# Fitting a Helical Minibinder to a DUF4806 Protein

The surface this binder covers is built from helices and neighbouring loops, with aromatic side chains set among lysines and arginines. It belongs to a DUF4806 domain-containing protein from aphids (Aphidinae), and a 66-residue minibinder meets it with two helices. Every structure and binding effect described here is inferred by computation, and none is measured.

Target sequence: MLTIKYEIKSIHEKLDIIIQRDEENTLTKTSESQLLYDTCFIDDKLPIKSQENLQEFENELSIDKNYRHQLVKRLSSVGGKSIKIMVKRIMTLMFTPELLCKFSYNGRGNKKCSFEKLLVNKIIFESVKTIKKFAASDNSTNEVEQVIKYVLIQTTFCFGQSALPRGCRSPYF

Starting binder: SEELEDILYSLMVNIMSYVFSKLYDKAREKFGDYSDDDIYEMADDIMFEVIDILQPIKDYIRDLFQ

Computed backbone of the complex, before any changes:
């Protein structure tokens, strides 16, 4: 007999299957609800933990337009009071700090890869632009870029230097 | 040059690390009644201003050596 933890996991998996089957029967009536259920399976792949997993994720995004659209929708649902808060939440949802430490925005720095060249970078911009109050701002694209740059730098000094105080970590990691 | 850009990036990281550490310690001292998460967010918000201030300095140095 399985432990209570395994029984709960099994129930959760069965509910996910039932939800997926119901989606096909009620496509147009519950489009928003169906989309929410679809994006739950993207959550199983997040956060991305390694460059190998990131490359696989990037390859899927480049081939499957529906998968890309679902990711845009999922990241849009993160929300936030400001572009700064929304982008920080997106970065925390998508990536581990260990992975982010390998990147700088334009690929500058000792042994840094370029975050700017990734499809996930473009998708972050697209996701913020789905929010009407942010899309109307003249400065929204520049602010998204600046927040991403800062998150990459802050992750580098928080996780690349053991001398920082314990309380300097982001509450979202 | 590519080497110059790597130096400027490393300089940015080192300056921001130092400033953040000092701001965080000062904020904990002054606002000790706040949660650690609130103090972190206060220091983090100030760092957005620091990066904006440092950006023109980085650009000036780049232009001087080009």
């Amino acid at each position: 007999m399985l432990t209570i933890k395994y029984e709960i996991k099994s129930i959760h998996e069965k509910l996910d299957i039932i939800i997926q089957r119901d989606e096909e029967n009620t496509l147009t009536k519950t489009s928003e609800s169906q989309l929410l259920y679809d994006t739950c399976f993207i959550d199983d792949k997040l956060p991305i933990k390694s460059q190998e997993n990131l490359q696989e994720f990037e390859n899927e995004l480049s081939i499957d337009k529906n998968y890309r659209h679902q990711l845009v929708k999922r990241l849009s649902s993160v929300g936030g009071k400001s572009i700064k808060i929304m982008v920080k939440r997106i970065m925390t949802l998508m990536f581990t700090p260990e992975l982010l430490c390998k990147f700088s925005y334009n690929g500058r720095g000792n042994k840094k890869c370029s975050f700017e060249k990734l499809l996930v970078n473009k998708i972050i911009f697209e996701s913020v632009k789905t929010i009407k109050k942010f899309a109307a701002s003249d400065n929204s694209t520049n602010e998204v870029e600046q927040v991403i740059k800062y998150v990459l730098i802050q992750t580098t000094f928080c996780f690349g230097q053991s001398a920082l105080p314990r309380g300097c970590r982001s509450p979202y990691f | 040059s590519e080497e110059l850009e790597d130096i400027l990036y490393s300089l940015m990281v080192n300056i921001m690390s130092y400033v953040f550490s000092k701001l965080y310690d000062k904020a904990r001292e002054k606002f000790g009644d706040y949660s650690d998460d609130d103090i972190y967010e206060m220091a983090d918000d100030i760092m957005f201003e620091v990066i904006d201030i440092l950006q023109p300095i980085k650009d000036y140095i780049r232009d001087l050596f080009q």

Each mutant is built on and compared with the working design, meaning the best so far.

## Helix 2 and the target's helices

What happens when the binder's helix 2 takes D44R and F48I? The mutant comes out behind in the prediction. Binder D44 forms a salt bridge with target K88 and a hydrogen bond with Y150, while binder F48 rests against target K84, V147 and Y150. The mutant cannot be placed reliably, so its contacts are unknown. Putting positive charge near lysines could hurt, as could losing the ring.

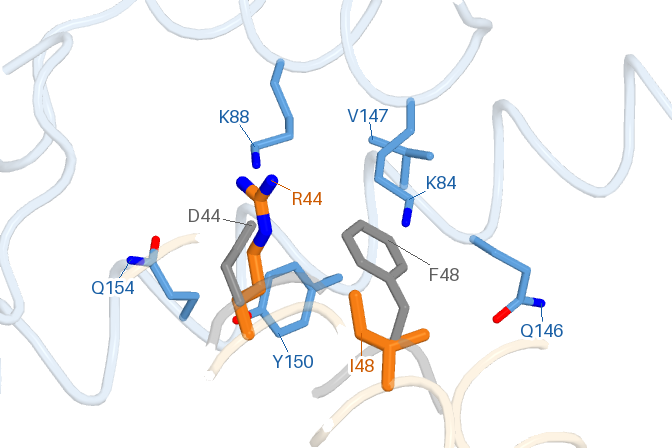
D44R and F48I laid onto the earlier pose near target K84, K88 and Y150, with old side chains gray, new ones orange and target residues blue. Only one of the repeated predictions is pictured each time, with dashes for its possible hydrogen bonds; a bond that most other predictions lack is treated as absent in the text.

## Helix 1 and the basic loop

How do D6Q and Y9F fare on helix 1? They are predicted to be deleterious. Binder D6 hydrogen-bonds to the backbone of target G109, and binder Y9 lies against target S104, R108, G109 and I153. Again no trustworthy pose emerges, so the missing carboxylate and the missing hydroxyl both remain suspects.

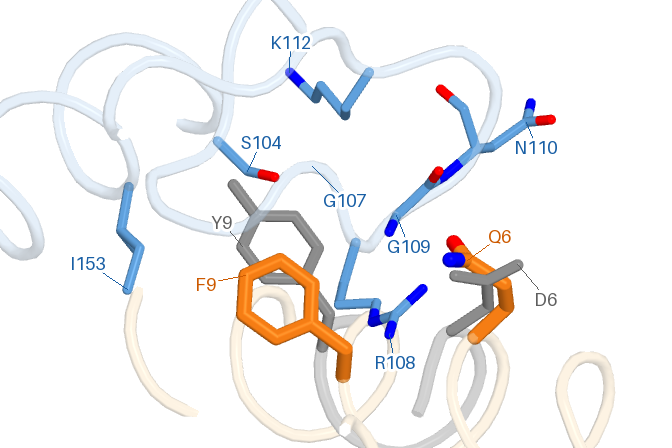
D6Q and Y9F laid onto the earlier pose near target S104, R108, G109 and I153.

## The later turns of helix 2

What does I51F do? It comes out far ahead in the prediction and becomes the working design. Isoleucine touches target Y150, whereas phenylalanine also reaches K149 and I153, suggesting that a broad ring covers this helical surface better. Helix 1 adjusts too: binder D6 moves its backbone hydrogen bond from target G109 to N110, and binder Y9 gains a hydrogen bond to target T156.

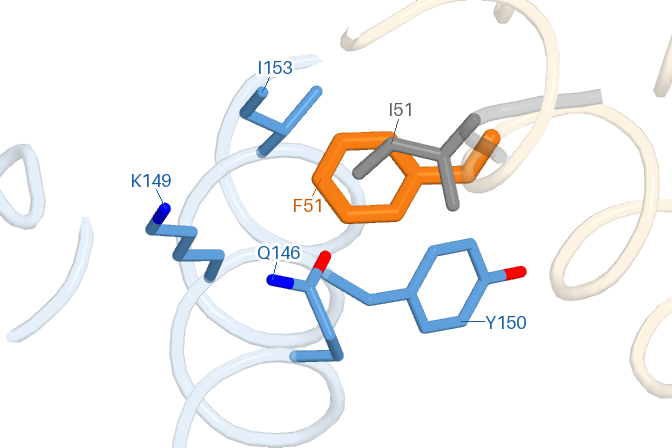
I51F beside target K149, Y150 and I153.

What if a negative charge moves one turn along, through D52N and Q55D? This mutant is superior by the score, and both mutations are carried forward. The old residues only graze the target. Now binder N52 and D55 both hydrogen-bond to target Q146, and the new aspartate forms a salt bridge with target K149. These polar pairings plausibly outweigh losses such as binder F51's contact with target I153, though neither mutation can be credited alone.

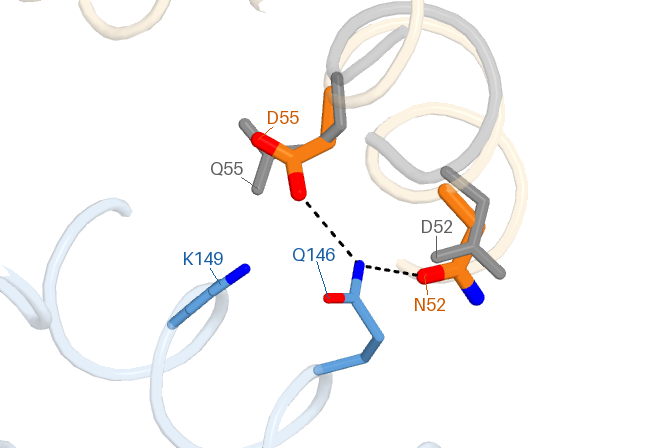
D52N and Q55D beside target Q146 and K149.

## Around target F157

How does F20H, on helix 1, compare? It is predicted to be neutral, and the working design stands. Phenylalanine touches target F157 and C168, while histidine keeps only F157, and binder Y40 loses its hydrogen bond to target Q154. A smaller, more polar ring apparently suffices.

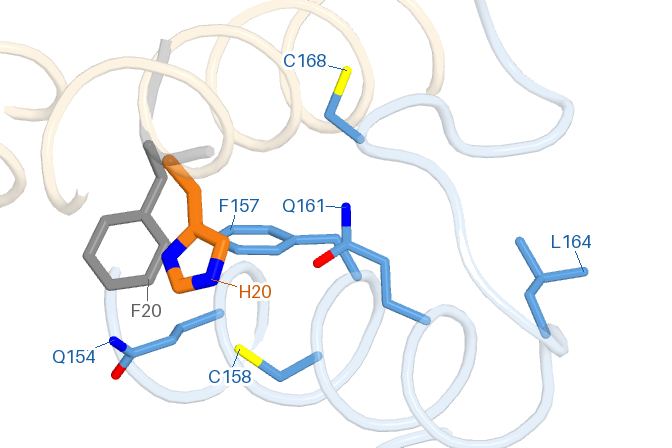
F20H near target Q154, F157 and C168.

And S17G together with D45N? The prediction is essentially level, so neither is kept. Glycine gives up most of serine's contact with target F157, and asparagine replaces the salt bridge to target K84 with a hydrogen bond. Neither original interaction seems decisive.

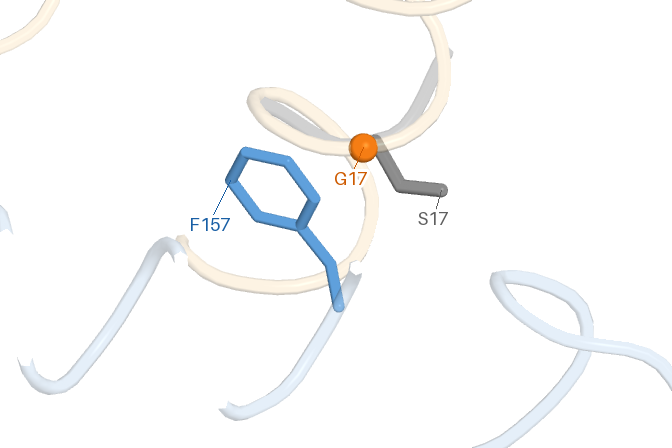
S17G beside target F157, with the old binder laid onto the new pose.

## Along both binder helices

What follows from Y9N alone? The mutant is inferior by the score. Binder Y9 spans target G109, N110, K112 and I153 and hydrogen-bonds to T156, whereas asparagine merely brushes R108 and G109. The pose shifts, and the salt bridge from binder E5 to target R108 breaks. Tyrosine's reach probably lets it brace the binder against loop and helix at once.

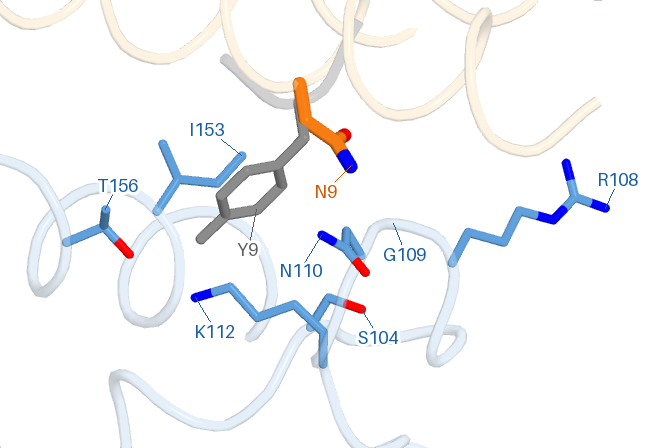
Y9N among target G109, N110, K112, I153 and T156.

Where do S17V and D55Q leave the design? They put it behind in the prediction. Valine keeps serine's contact with target F157 and adds L164, but glutamine forfeits aspartate's hydrogen bond to target Q146 and salt bridge to K149. Losing that charge pairing is a plausible cause, although valine, a weak helix former, cannot be cleared.

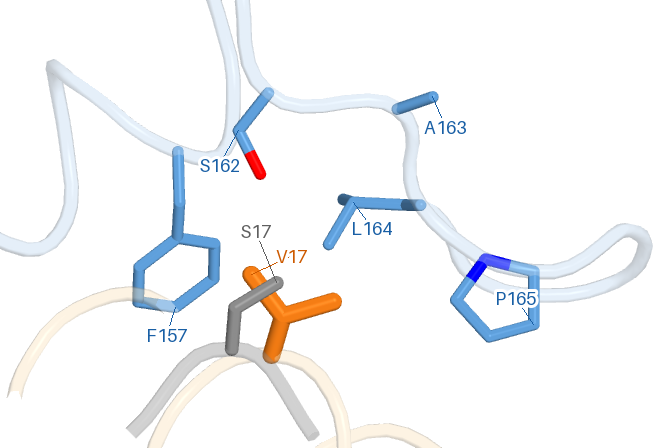
S17V near target F157, L164 and P165.

What about E5D with F51H? The two designs score about alike, and the working design stays. The shorter acid keeps the salt bridge to target R108, and histidine covers target K149 and Y150 as phenylalanine does, consistent with a preference for a flat ring. Binder N52 and D55 lose their hydrogen bonds to target Q146 with no evident net cost.

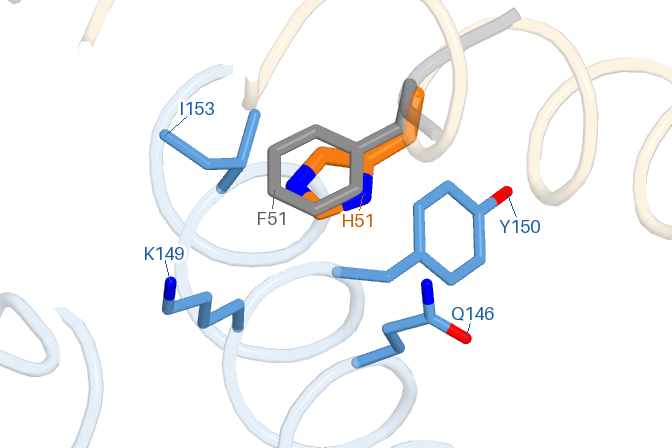
F51H beside target Q146, K149 and Y150.

Suppose helix 1 takes M16S while helix 2 takes E41L: what then? The pair is predicted to be neutral and is set aside. Methionine touches target Y150, I153 and F157, but serine reaches only F157. Glutamate scarcely meets target I85, whereas leucine settles against P171 and Y172. Nonpolar contact gained in one place may offset that lost in the other.

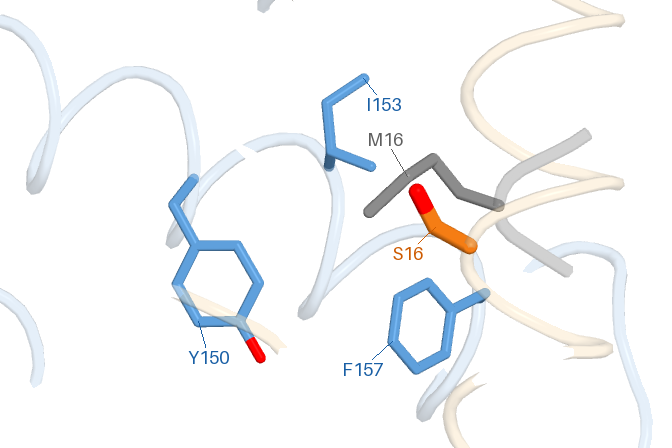
M16S near target Y150, I153 and F157.

## The flanking loops and target Y150

What is the effect of D6Y and D37V? This mutant falls behind in the prediction. Tyrosine leans on target N110 but lacks aspartate's hydrogen bond to its backbone, and binder Y9 and S10 lose their own contacts with that residue. Binder position 37 hardly reaches target P171 with either side chain. The disturbed loop contacts are therefore the likelier cause, though the mutations are not separated.

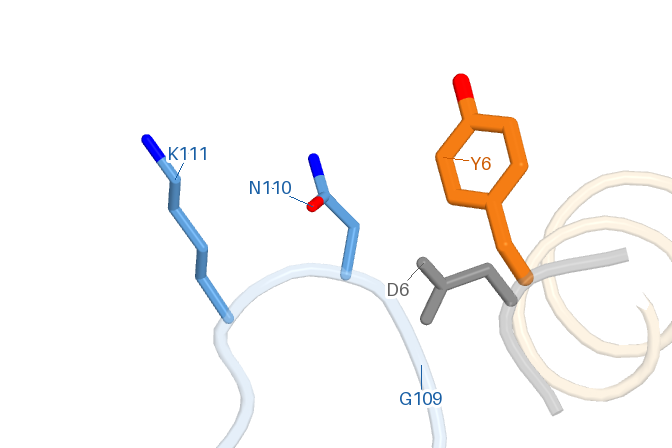
D6Y beside target G109, N110 and K111.

How does the design respond to S17Q and Y40F? The score hardly moves, and neither is adopted. Glutamine touches target F157 as serine does. Without its hydroxyl, the ring at binder position 40 loses the hydrogen bond to target Q154, but it keeps C168 and S170 and adds C158, R169 and P171. Wider packing may compensate for the lost bond.

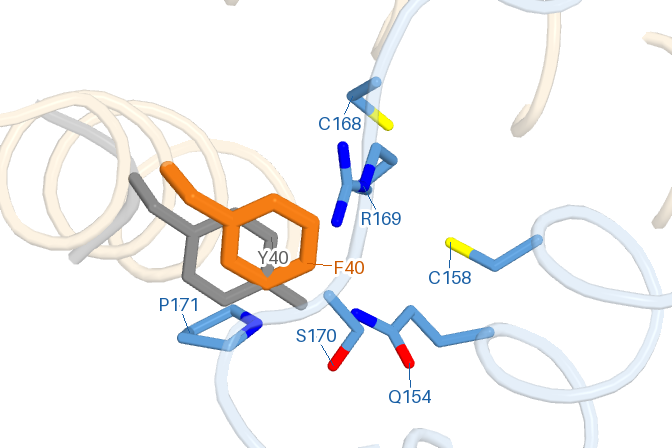
Y40F near target Q154, C168 and P171, with the old binder laid onto the new pose.

What if E5D is paired with M47S? The combination is predicted to be beneficial and becomes the working design. Binder D5 still lies against target R108, this time without the salt bridge. Serine preserves methionine's contact with target Y150 and adds a hydrogen bond to it, as a small polar side chain can with tyrosine. That bond is an attractive explanation, since the earlier mutant containing E5D is neutral, but neither mutation is tested alone.

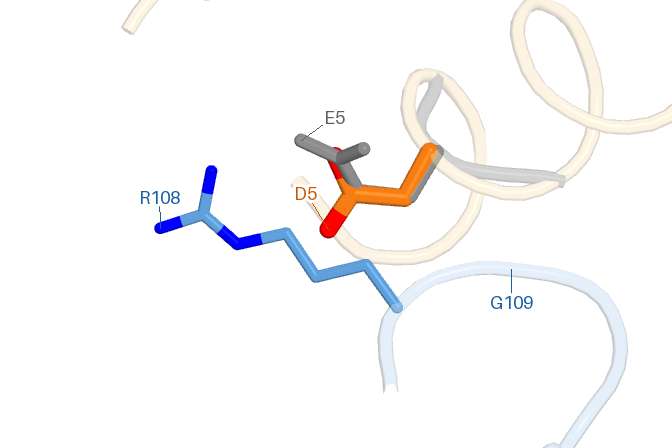
E5D beside target R108 and G109.

## Polar contacts and the face of helix 2

What does D45S do on helix 2? It is neutral in the prediction and is not retained. Aspartate's salt bridge to target K84 gives way to a glancing contact. Binder D44 also pairs with that lysine in the working design, which may make a second acid dispensable.

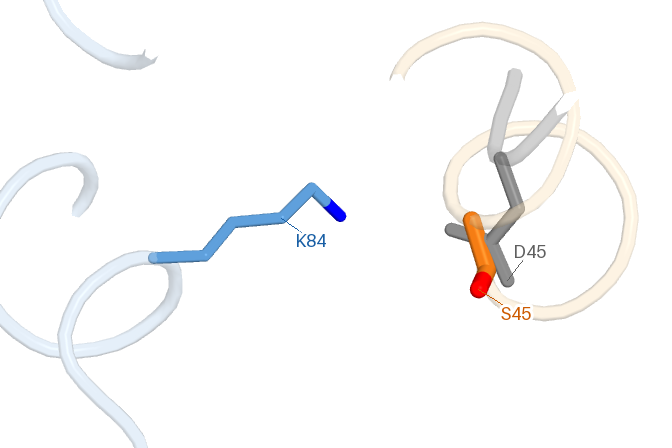
D45S beside target K84.

And S10T on helix 1? It scores about even, so serine stays. Both side chains hydrogen-bond to target N110, suggesting that the shared hydroxyl does the work and the extra methyl group matters little.

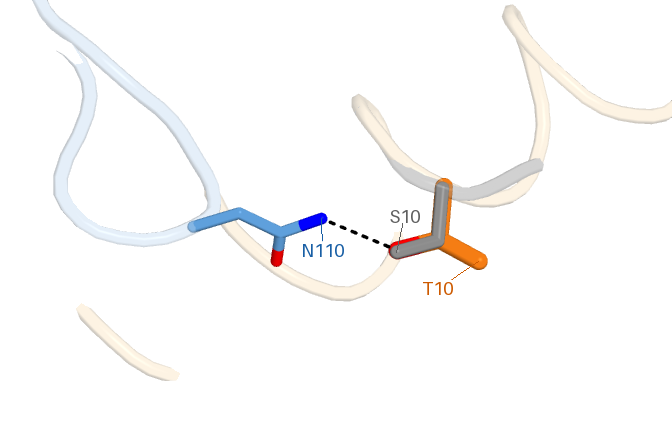
S10T beside target N110.

How do D37A and F51Y turn out? They come out neither ahead nor behind in the prediction and are left out. Alanine, like aspartate, only skims target P171, and tyrosine covers target K149 and Y150 just as phenylalanine does. Binder R28 comes near the like charge of target R166, with no clear net penalty.

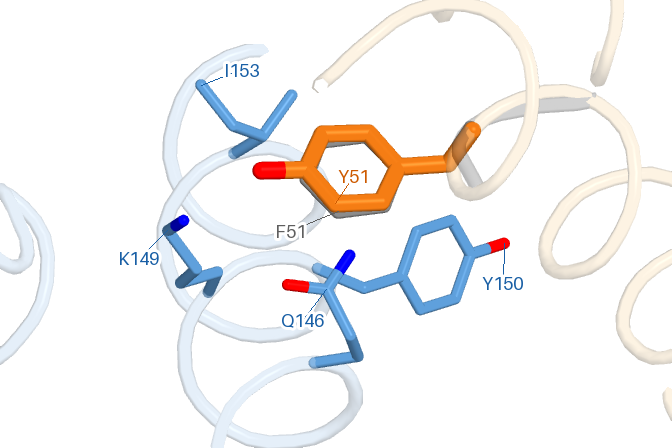
F51Y near target K149, Y150 and I153.

## The whole interface

The best design overall carries E5D, M47S, I51F, D52N and Q55D. It comes out far ahead of the start in the prediction, and its interface is modelled with confidence.

Final binder: SEELDDILYSLMVNIMSYVFSKLYDKAREKFGDYSDDDIYEMADDISFEVFNILDPIKDYIRDLFQ

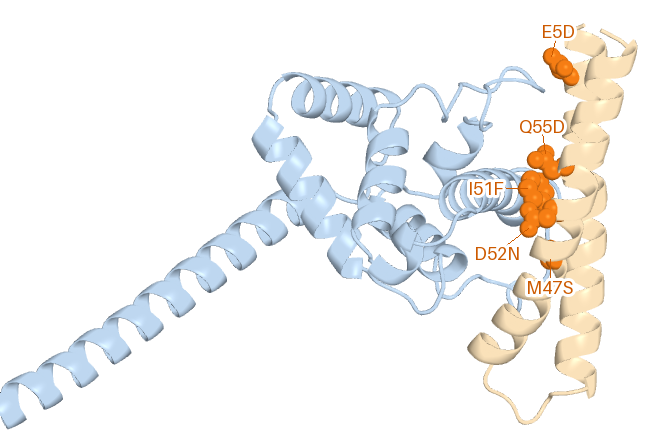
The final complex, with the target pale blue, the binder pale orange and side chains that differ from the start as orange spheres.

What, then, does this target want? On binder helix 2, the predictions favor an aromatic ring at position 51, lying over target K149 and Y150. Phenylalanine brings a large gain, and histidine and tyrosine hold level in paired mutants. They also favor binder N52 with D55, facing target Q146 and K149, and a small hydrogen-bonding residue at binder position 47, at least alongside D5. The acid at binder position 44 and the ring at 48 are best kept, since they sit against the target's lysines and Y150 and replacing them together scores worse.

On binder helix 1, the predictions favor tyrosine at position 9, spanning loop and helix, and probably aspartate at 6 for the loop's backbone. Nonpolar binder residues M12, V13, M16 and F20 cover the patch around target I153 and F157. Binder positions 10, 20, 40 and 45 tolerate the modest substitutions tried.

The predictions argue against a short side chain at binder position 9. With less certainty, because the evidence comes from paired mutations, they also argue against removing the acids at binder positions 6 and 55 or placing a positive charge at 44.